The target was ribosome-recycling factor, with this sequence: MSEALDTLFKNGTEKMEKAINQLHREFSTVRTGRANPAMLDKVMVEYYGAPTPLKQMAQVTVSEGTSLVIAPFDKSILKEVEKAIIKAELGVAPNNDGVSVRLNFPPLTEEKRKEITKDVKKFGEEAKVQVRNVRRDMTDELKKLEKSENLPEDMVKDNQDKIQKLTDKYTAIIDKEVTEKDKEVMTV

The starting minibinder was: QRGGLTPSEQRELDRLLRRAREERFSPEGEREIERLAQEVIAAAQQGEDAWDALDALAEAIVQHAQ

This is the structural model for those sequences.
């Protein structure tokens, strides 16, 4: 009996964590008012015949809040780094000075910042819908367990309250992360 | 529960209305937001869970924000 309830909450928590992870992935695609090394997370560079993540082979630093400076540990691959950055279509042309590659991001206009903020808020509301769908599925499964295991009414009510508290926890996390991302977009 | 929002539904409605006050909307957007807020209350009065209406309201605020 309690093992079935433990499994219910374990599975529900994992699904709610997936909603948070999806939100983080969406946020990583959002350009902010600052140069962010996470923009390079998906960039793969051909190194000794194998695609290798750029972040494993180069130091990436933020310059003046608006530029990324990419200094490969092995300078012989600088042109391959430049090619990979062009292929990633980050919206700016890389500057190769023979030692490093620099990405200079133009300032966001206020109009563009509003568009991005709208996307951030939309992603947050979609993540909350996912969390509430998990809540709904958990509530339905609890009702099935009520019948199959003949659970007392008081136990069902207690676990319904626990499902709601779990839901409130994850929606609060989403609200906090949206607020933080919104501030990041509006800074600079 | 008939005739009222659950505490969680009420907290979300309050959050959304506060966000709506922080935004600017066209007159059309304001009407849509008011209509959806009334749908939240109508769902609660019918004894239905209000979360679909709350989700629609949240999306409308994002959609119509200027």
């Amino acid at each position: 009996m309690s093992e079935a309830l433990d499994t219910l909450f374990k599975n529900g928590t994992e699904k709610m964590e997936k909603a948070i992870n999806q939100l983080h992935r969406e946020f990583s695609t959002v350009r902010t008012g600052r140069a962010n090394p996470a923009m390079l997370d998906k960039v793969m560079v051909e190194y000794y015949g194998a695609p290798t993540p750029l972040k494993q082979m180069a130091q990436v630093t933020v310059s003046e809040g608006t530029s990324l400076v990419i200094a490969p540990f092995d300078k012989s691959i600088l042109k391959e780094v430049e090619k990979a950055i062009i292929k990633a279509e980050l919206g700016v042309a890389p500057n190769n000075d023979g030692v490093s590659v620099r990405l200079n991001f133009p300032p966001l206009t206020e109009e563009k910042r509003k568009e991005i903020t709208k996307d951030v808020k939309k992603f947050g509301e979609e993540a909350k819908v996912q969390v509430r769908n998990v809540r709904r599925d958990m509530t339905d499964e609890l009702k099935k367990l009520e019948k199959s295991e003949n659970l007392p009414e008081d136990m069902v009510k207690d676990n319904q309250d626990k499902i709601q508290k779990l839901t409130d926890k994850y929606t609060a996390i989403i609200d906090k992360e949206v607020t933080e991302k919104d501030k990041e977009v509006m800074t600079v | 529960q008939r005739g009222g929002l659950t505490p969680s539904e009420q907290r979300e409605l309050d959050r959304l209305l506060r966000r709506a006050r922080e935004e600017r909307f066209s007159p059309e957007g304001e009407r849509e937001i008011e209509r959806l807020a009334q749908e939240v209350i109508a769902a609660a009065q019918q004894g239905e869970d209000a979360w679909d209406a709350l989700d629609a309201l949240a999306e409308a605020i994002v959609q119509h924000a200027q």

Every statement about binding here rests on a predicted interface, with structures and outcomes alike computed rather than measured.

The first trial introduced isoleucine in place of the binder's Ser8, and what came back was a decline in predicted binding. On helix 1, the serine had rested against the target's Gln164 and hydrogen-bonded to it. The variant could not be placed reliably on the target, perhaps because isoleucine has no hydroxyl to offer.

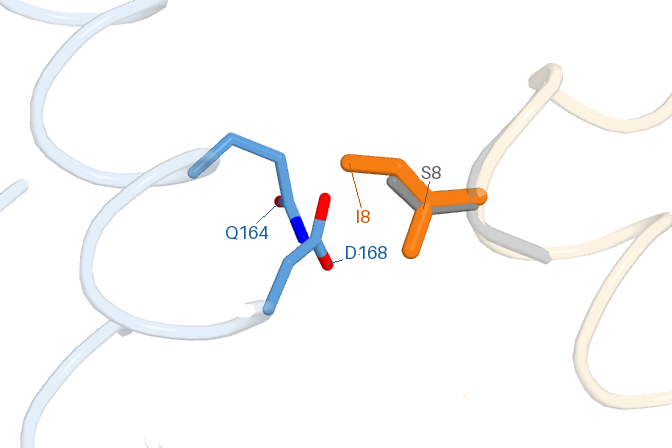
Isoleucine (orange) in place of Ser8 (gray), laid onto the earlier pose, with target Gln164 and Asp168 in blue. Dashes in these pictures mark polar contacts in a single prediction; a bond that most other predictions lack is treated as absent in the text.

Consider next phenylalanine in place of Arg15, also on helix 1, which worsened modelled binding. The arginine had formed a salt bridge with target Glu125, though it lay near the like-charged Lys128. No dependable pose emerged, suggesting that the starting design relied on that bridge.

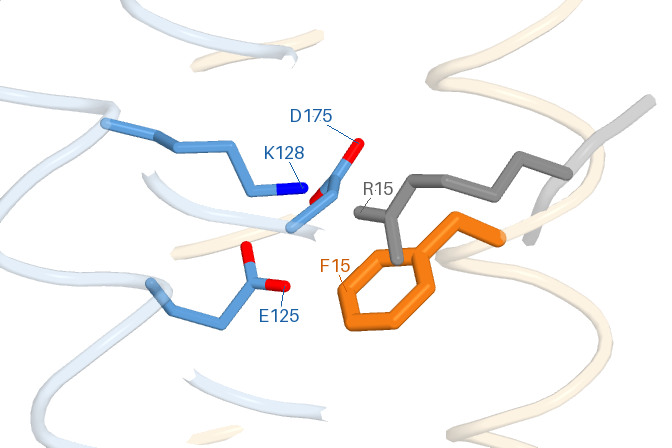
Phenylalanine in place of Arg15, with target Glu125, Lys128 and Asp175.

Predicted affinity with arginine in place of Gln63, on helix 3, turned out about the same. The glutamine had only grazed target Lys118, while the arginine made a backbone hydrogen bond with it. That contact brought no evident advantage, and the mutation was not kept.

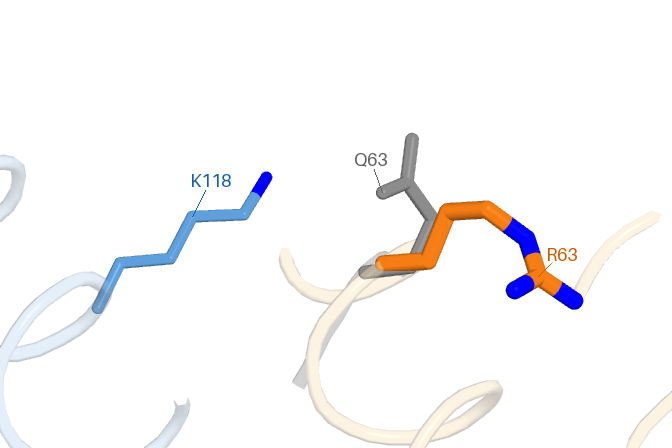
Arginine in place of Gln63, with target Lys118.

The variant with proline in place of Gly3, set against the running best, was predicted to be a roughly equivalent binder. Neither residue made lasting contact with the target from this loop, so the glycine stayed.

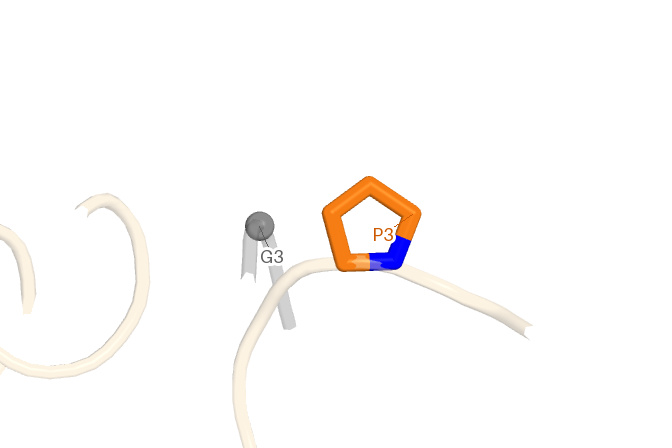
Proline in place of Gly3, with no target residue near enough to draw.

Binding-wise, the variant with tryptophan in place of Asp55 was predicted to be impaired. From helix 3, the aspartate had packed against target Val129 and paired with Arg132. Tryptophan removed the charge and added a bulky ring, and the modelled complex became uncertain.

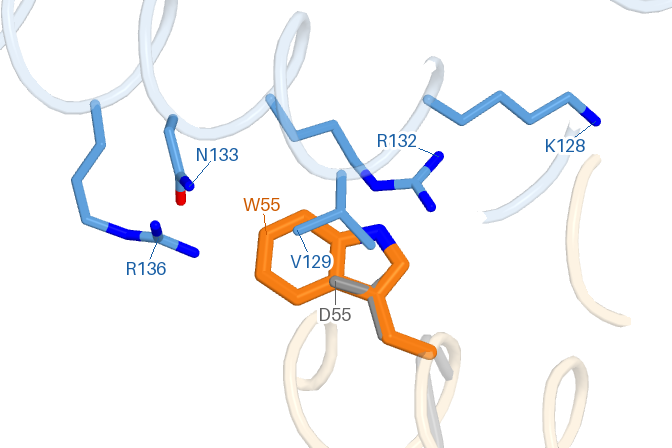
Tryptophan in place of Asp55, laid onto the earlier pose, with target residues including Val129, Arg132 and Arg136.

Introducing lysine in place of Ala58 brought a drop in computed binding. This helix 3 alanine had sat against target Glu125, so a positive charge might have seemed attractive. Yet the variant found no convincing pose, possibly because a long side chain had too little room.

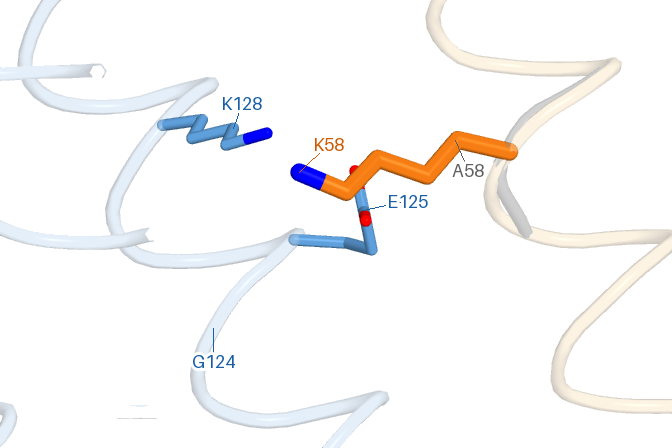
Lysine in place of Ala58, laid onto the earlier pose, with target Gly124, Glu125 and Lys128.

Now consider glycine in place of Asp55, which weakened predicted binding. Glycine had no side chain to reach target Val129 or Arg132, and the binder's placement was unresolved. With both a large and a tiny replacement faring worse, crowding alone seemed an unlikely explanation.

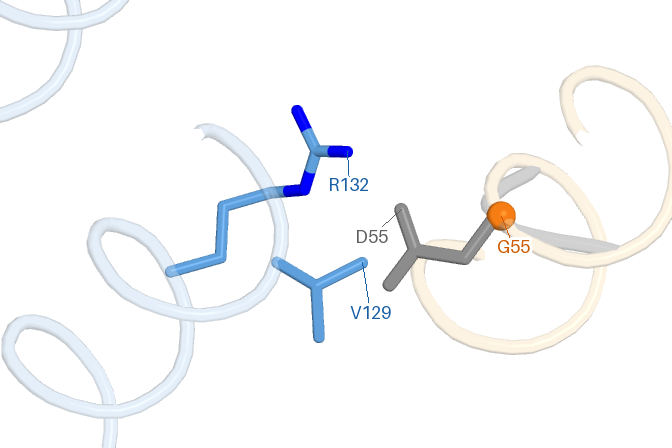
Glycine in place of Asp55, laid onto the earlier pose, with target Val129 and Arg132.

Modelled affinity with arginine in place of Trp51 came out lower. On helix 3, the tryptophan had lain against target Arg132, a favorable partner for an aromatic ring. The mutation gave no trustworthy pose, plausibly because that ring packing was gone, and a new positive charge may have added repulsion.

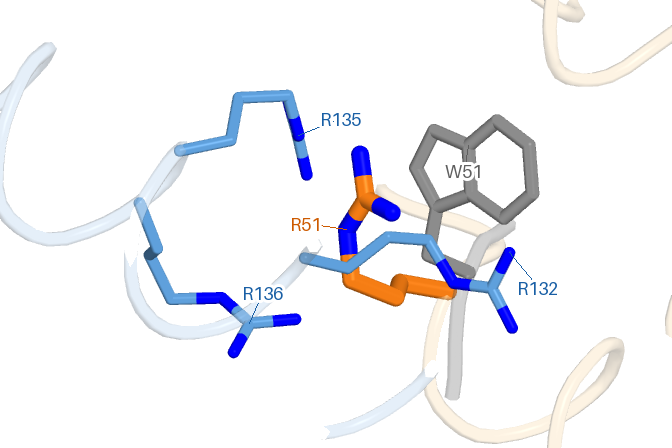
Arginine in place of Trp51, laid onto the earlier pose, with target Arg132, Arg135 and Arg136.

The variant with tyrosine in place of Asp52, compared with the running best, was a weaker binder in the prediction. This helix 3 aspartate had made a salt bridge with target Arg136. Neutral tyrosine could not supply one, which may be why the complex was poorly defined.

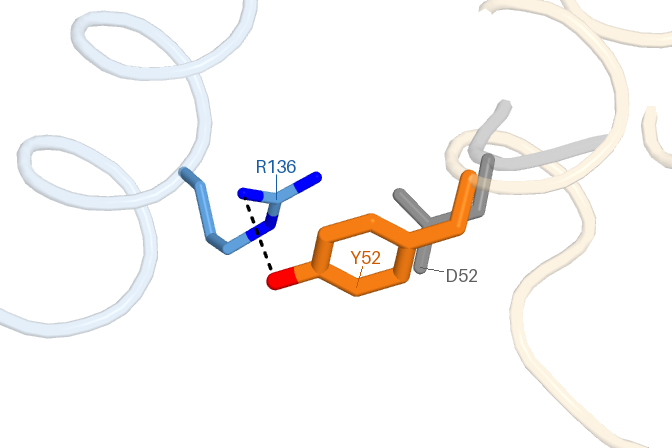
Tyrosine in place of Asp52, with target Arg136.

As for binding, asparagine in place of Arg15 was predicted to impair it. Shorter and uncharged, asparagine could not reproduce the salt bridge to target Glu125, and no clear pose appeared. In the starting design, neither a polar nor an aromatic replacement had made up for the arginine.

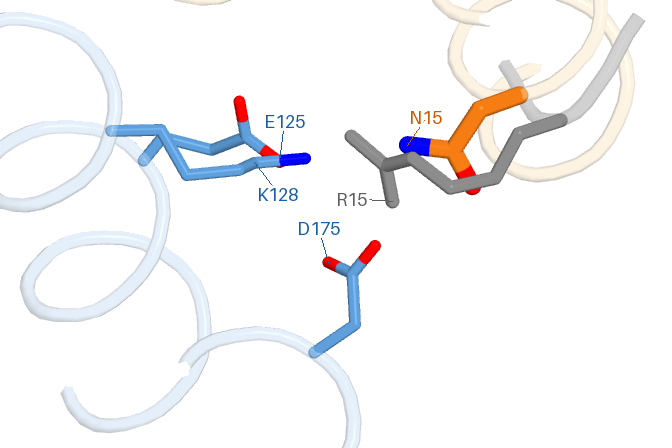
Asparagine in place of Arg15, with target Glu125, Lys128 and Asp175.

The next trial introduced isoleucine in place of Asp55, and the result was a decline in predicted binding. A hydrophobic chain might have suited target Val129, but it could not form the salt bridge to Arg132, and the variant was not placed with any certainty. Three very different uncharged residues had now lost ground here, pointing to the negative charge as what mattered.

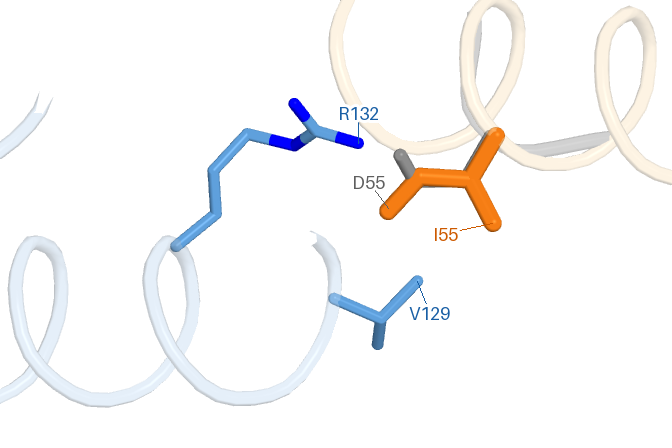
Isoleucine in place of Asp55, laid onto the earlier pose, with target Val129 and Arg132.

Consider methionine in place of Glu59, which greatly improved predicted binding. On helix 3, the glutamate had held its negative charge close to target Glu126. Methionine instead packed against the target's Lys122, Glu125 and Glu126, although binder Arg19 lost its packing against target Lys121. Relief of repulsion and the fit of a flexible, nonpolar chain probably both helped. This became the running best.

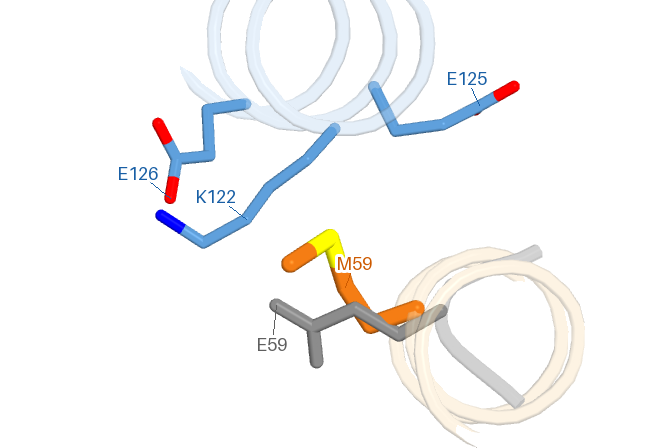
Methionine in place of Glu59, with target Lys122, Glu125 and Glu126.

Computed affinity with tyrosine in place of Val62 turned out far lower. In the running best, this helix 3 valine had nestled against target Lys121 and Lys122, whose long carbon chains can accommodate a small hydrophobic group. With tyrosine the binder had no reliable position, perhaps because the ring was too large for that space.

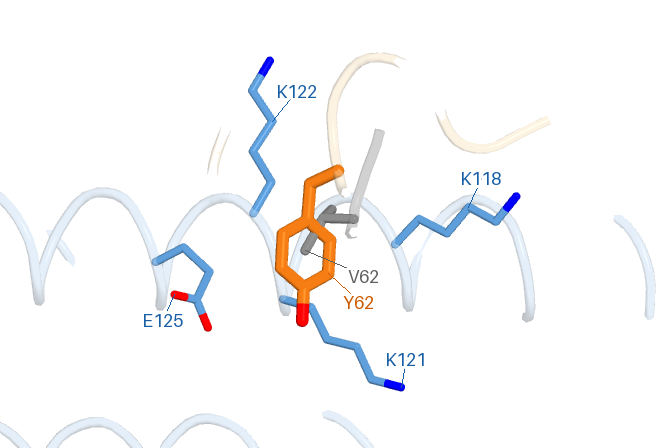
Tyrosine in place of Val62, with target Lys118, Lys121, Lys122 and Glu125.

The variant with aspartate in place of Trp51, set against the running best, was predicted to be a much weaker binder. The tryptophan had by then been lying against both Arg132 and Arg135 of the target. Aspartate offered a complementary charge, yet no credible complex resulted. Since residues of either charge had done worse, the broad aromatic surface was probably what this position supplied.

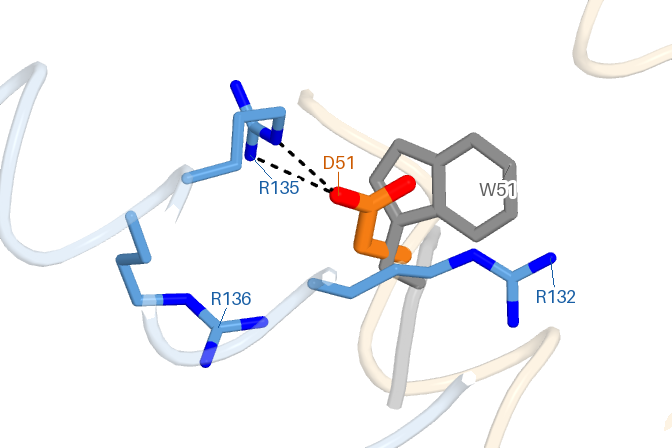
Aspartate in place of Trp51, with target Arg132, Arg135 and Arg136.

In terms of modelled binding, the variant with glycine in place of Ala58 was improved. Where alanine had pressed against target Glu125, glycine hardly reached it. Meanwhile, binder Glu12 gained a salt bridge to target Lys128 and packing against Arg132, though it also came near the like-charged Asp175. Removing the methyl group may have let the binder settle differently, which fitted the earlier hint from lysine that room was scarce. Gly58 joined Met59 in the running best.

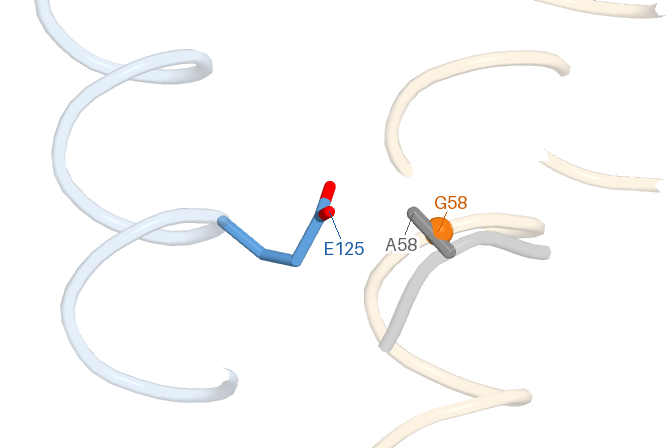
Glycine in place of Ala58, with target Glu125.

Introducing phenylalanine in place of Arg15 again, now alongside Met59 and Gly58, brought an improvement in predicted binding. The arginine had been bridging to target Glu125 and Asp175 while still lying near Lys128. Phenylalanine gave up both bridges, shed that repulsion and rested against Asp175. Elsewhere, binder Asp49 lost a salt bridge to target Arg135, and binder Val62 lost its packing against target Glu125. The contacts alone did not explain the gain. Possibly the two retained mutations had anchored the binder well enough to spare the arginine, so that a mutation that once hurt could now help. It was carried forward.

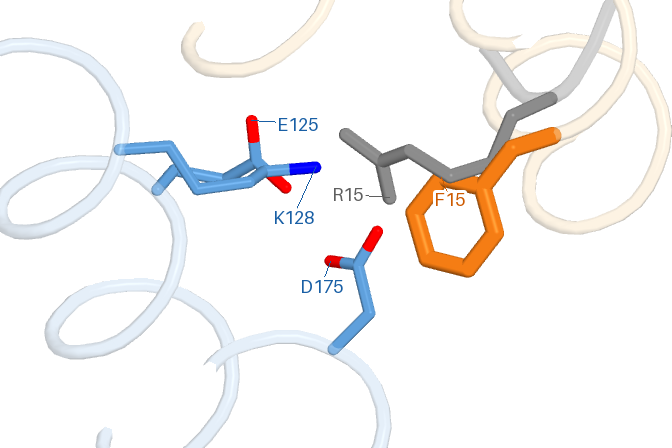
Phenylalanine in place of Arg15, with target Glu125, Lys128 and Asp175.

Consider arginine in place of Glu48, which left computed binding about where it was. The mutation reversed a charge in a loop, but neither residue touched the target consistently. The running best kept its glutamate.

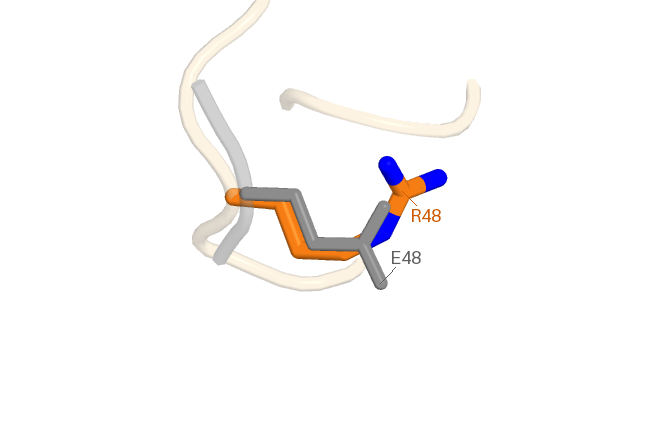
Arginine in place of Glu48, with no target residue near enough to draw.

Predicted affinity with tyrosine in place of Phe15 turned out far lower. Both rings lay against target Asp175, and binder Asp49 even regained its salt bridge to target Arg135, so the contacts did not account for the loss. One possibility was that the extra hydroxyl fitted poorly or was costly to bury.

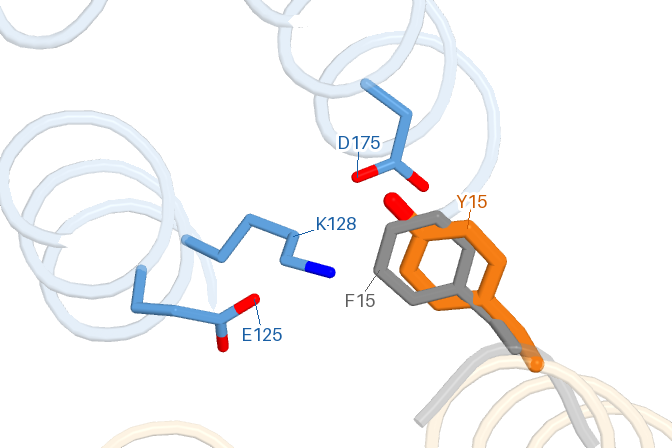
Tyrosine in place of Phe15, with target Glu125, Lys128 and Asp175.

The best design overall carried methionine in place of Glu59, glycine in place of Ala58 and phenylalanine in place of Arg15. It was predicted to bind far better than the starting design, and its interface was modelled with confidence. Its sequence was: QRGGLTPSEQRELDFLLRRAREERFSPEGEREIERLAQEVIAAAQQGEDAWDALDALGMAIVQHAQ

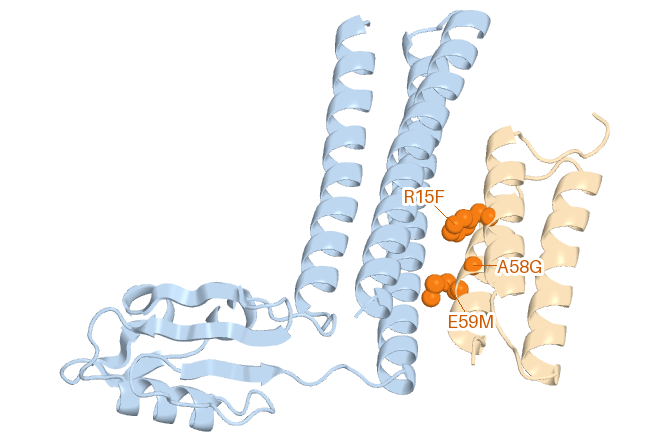
The final complex, with the target in pale blue, the binder in pale orange and the side chains that differ from the start as orange spheres.

What the predictions favored, then, was a binder that laid helices 1 and 3 against the target's highly charged helices, combining salt bridges with nonpolar packing. On helix 3, they favored a large aromatic ring at position 51 against target Arg132 and Arg135, and aspartates at 52 and 55 to pair with target Arg136 and Arg132. Further along, they preferred glycine at 58, a flexible nonpolar chain at 59 against target Glu125 and Glu126, and a compact hydrophobic residue at 62 against target Lys121 and Lys122.

On helix 1, the predictions favored a small polar residue at position 8, near target Gln164 and Asp168. At 15 they preferred arginine in the starting design, but phenylalanine once Met59 and Gly58 were present. The binder's Arg11, Glu12, Arg19 and Glu23 also formed salt bridges in the final model, though no trial tested them. The things to avoid, by these predictions, were a negative charge at 59, bulk at 58 or 62, uncharged replacements at 52 or 55, a charged residue at 51, and a hydroxyl on the ring at 15.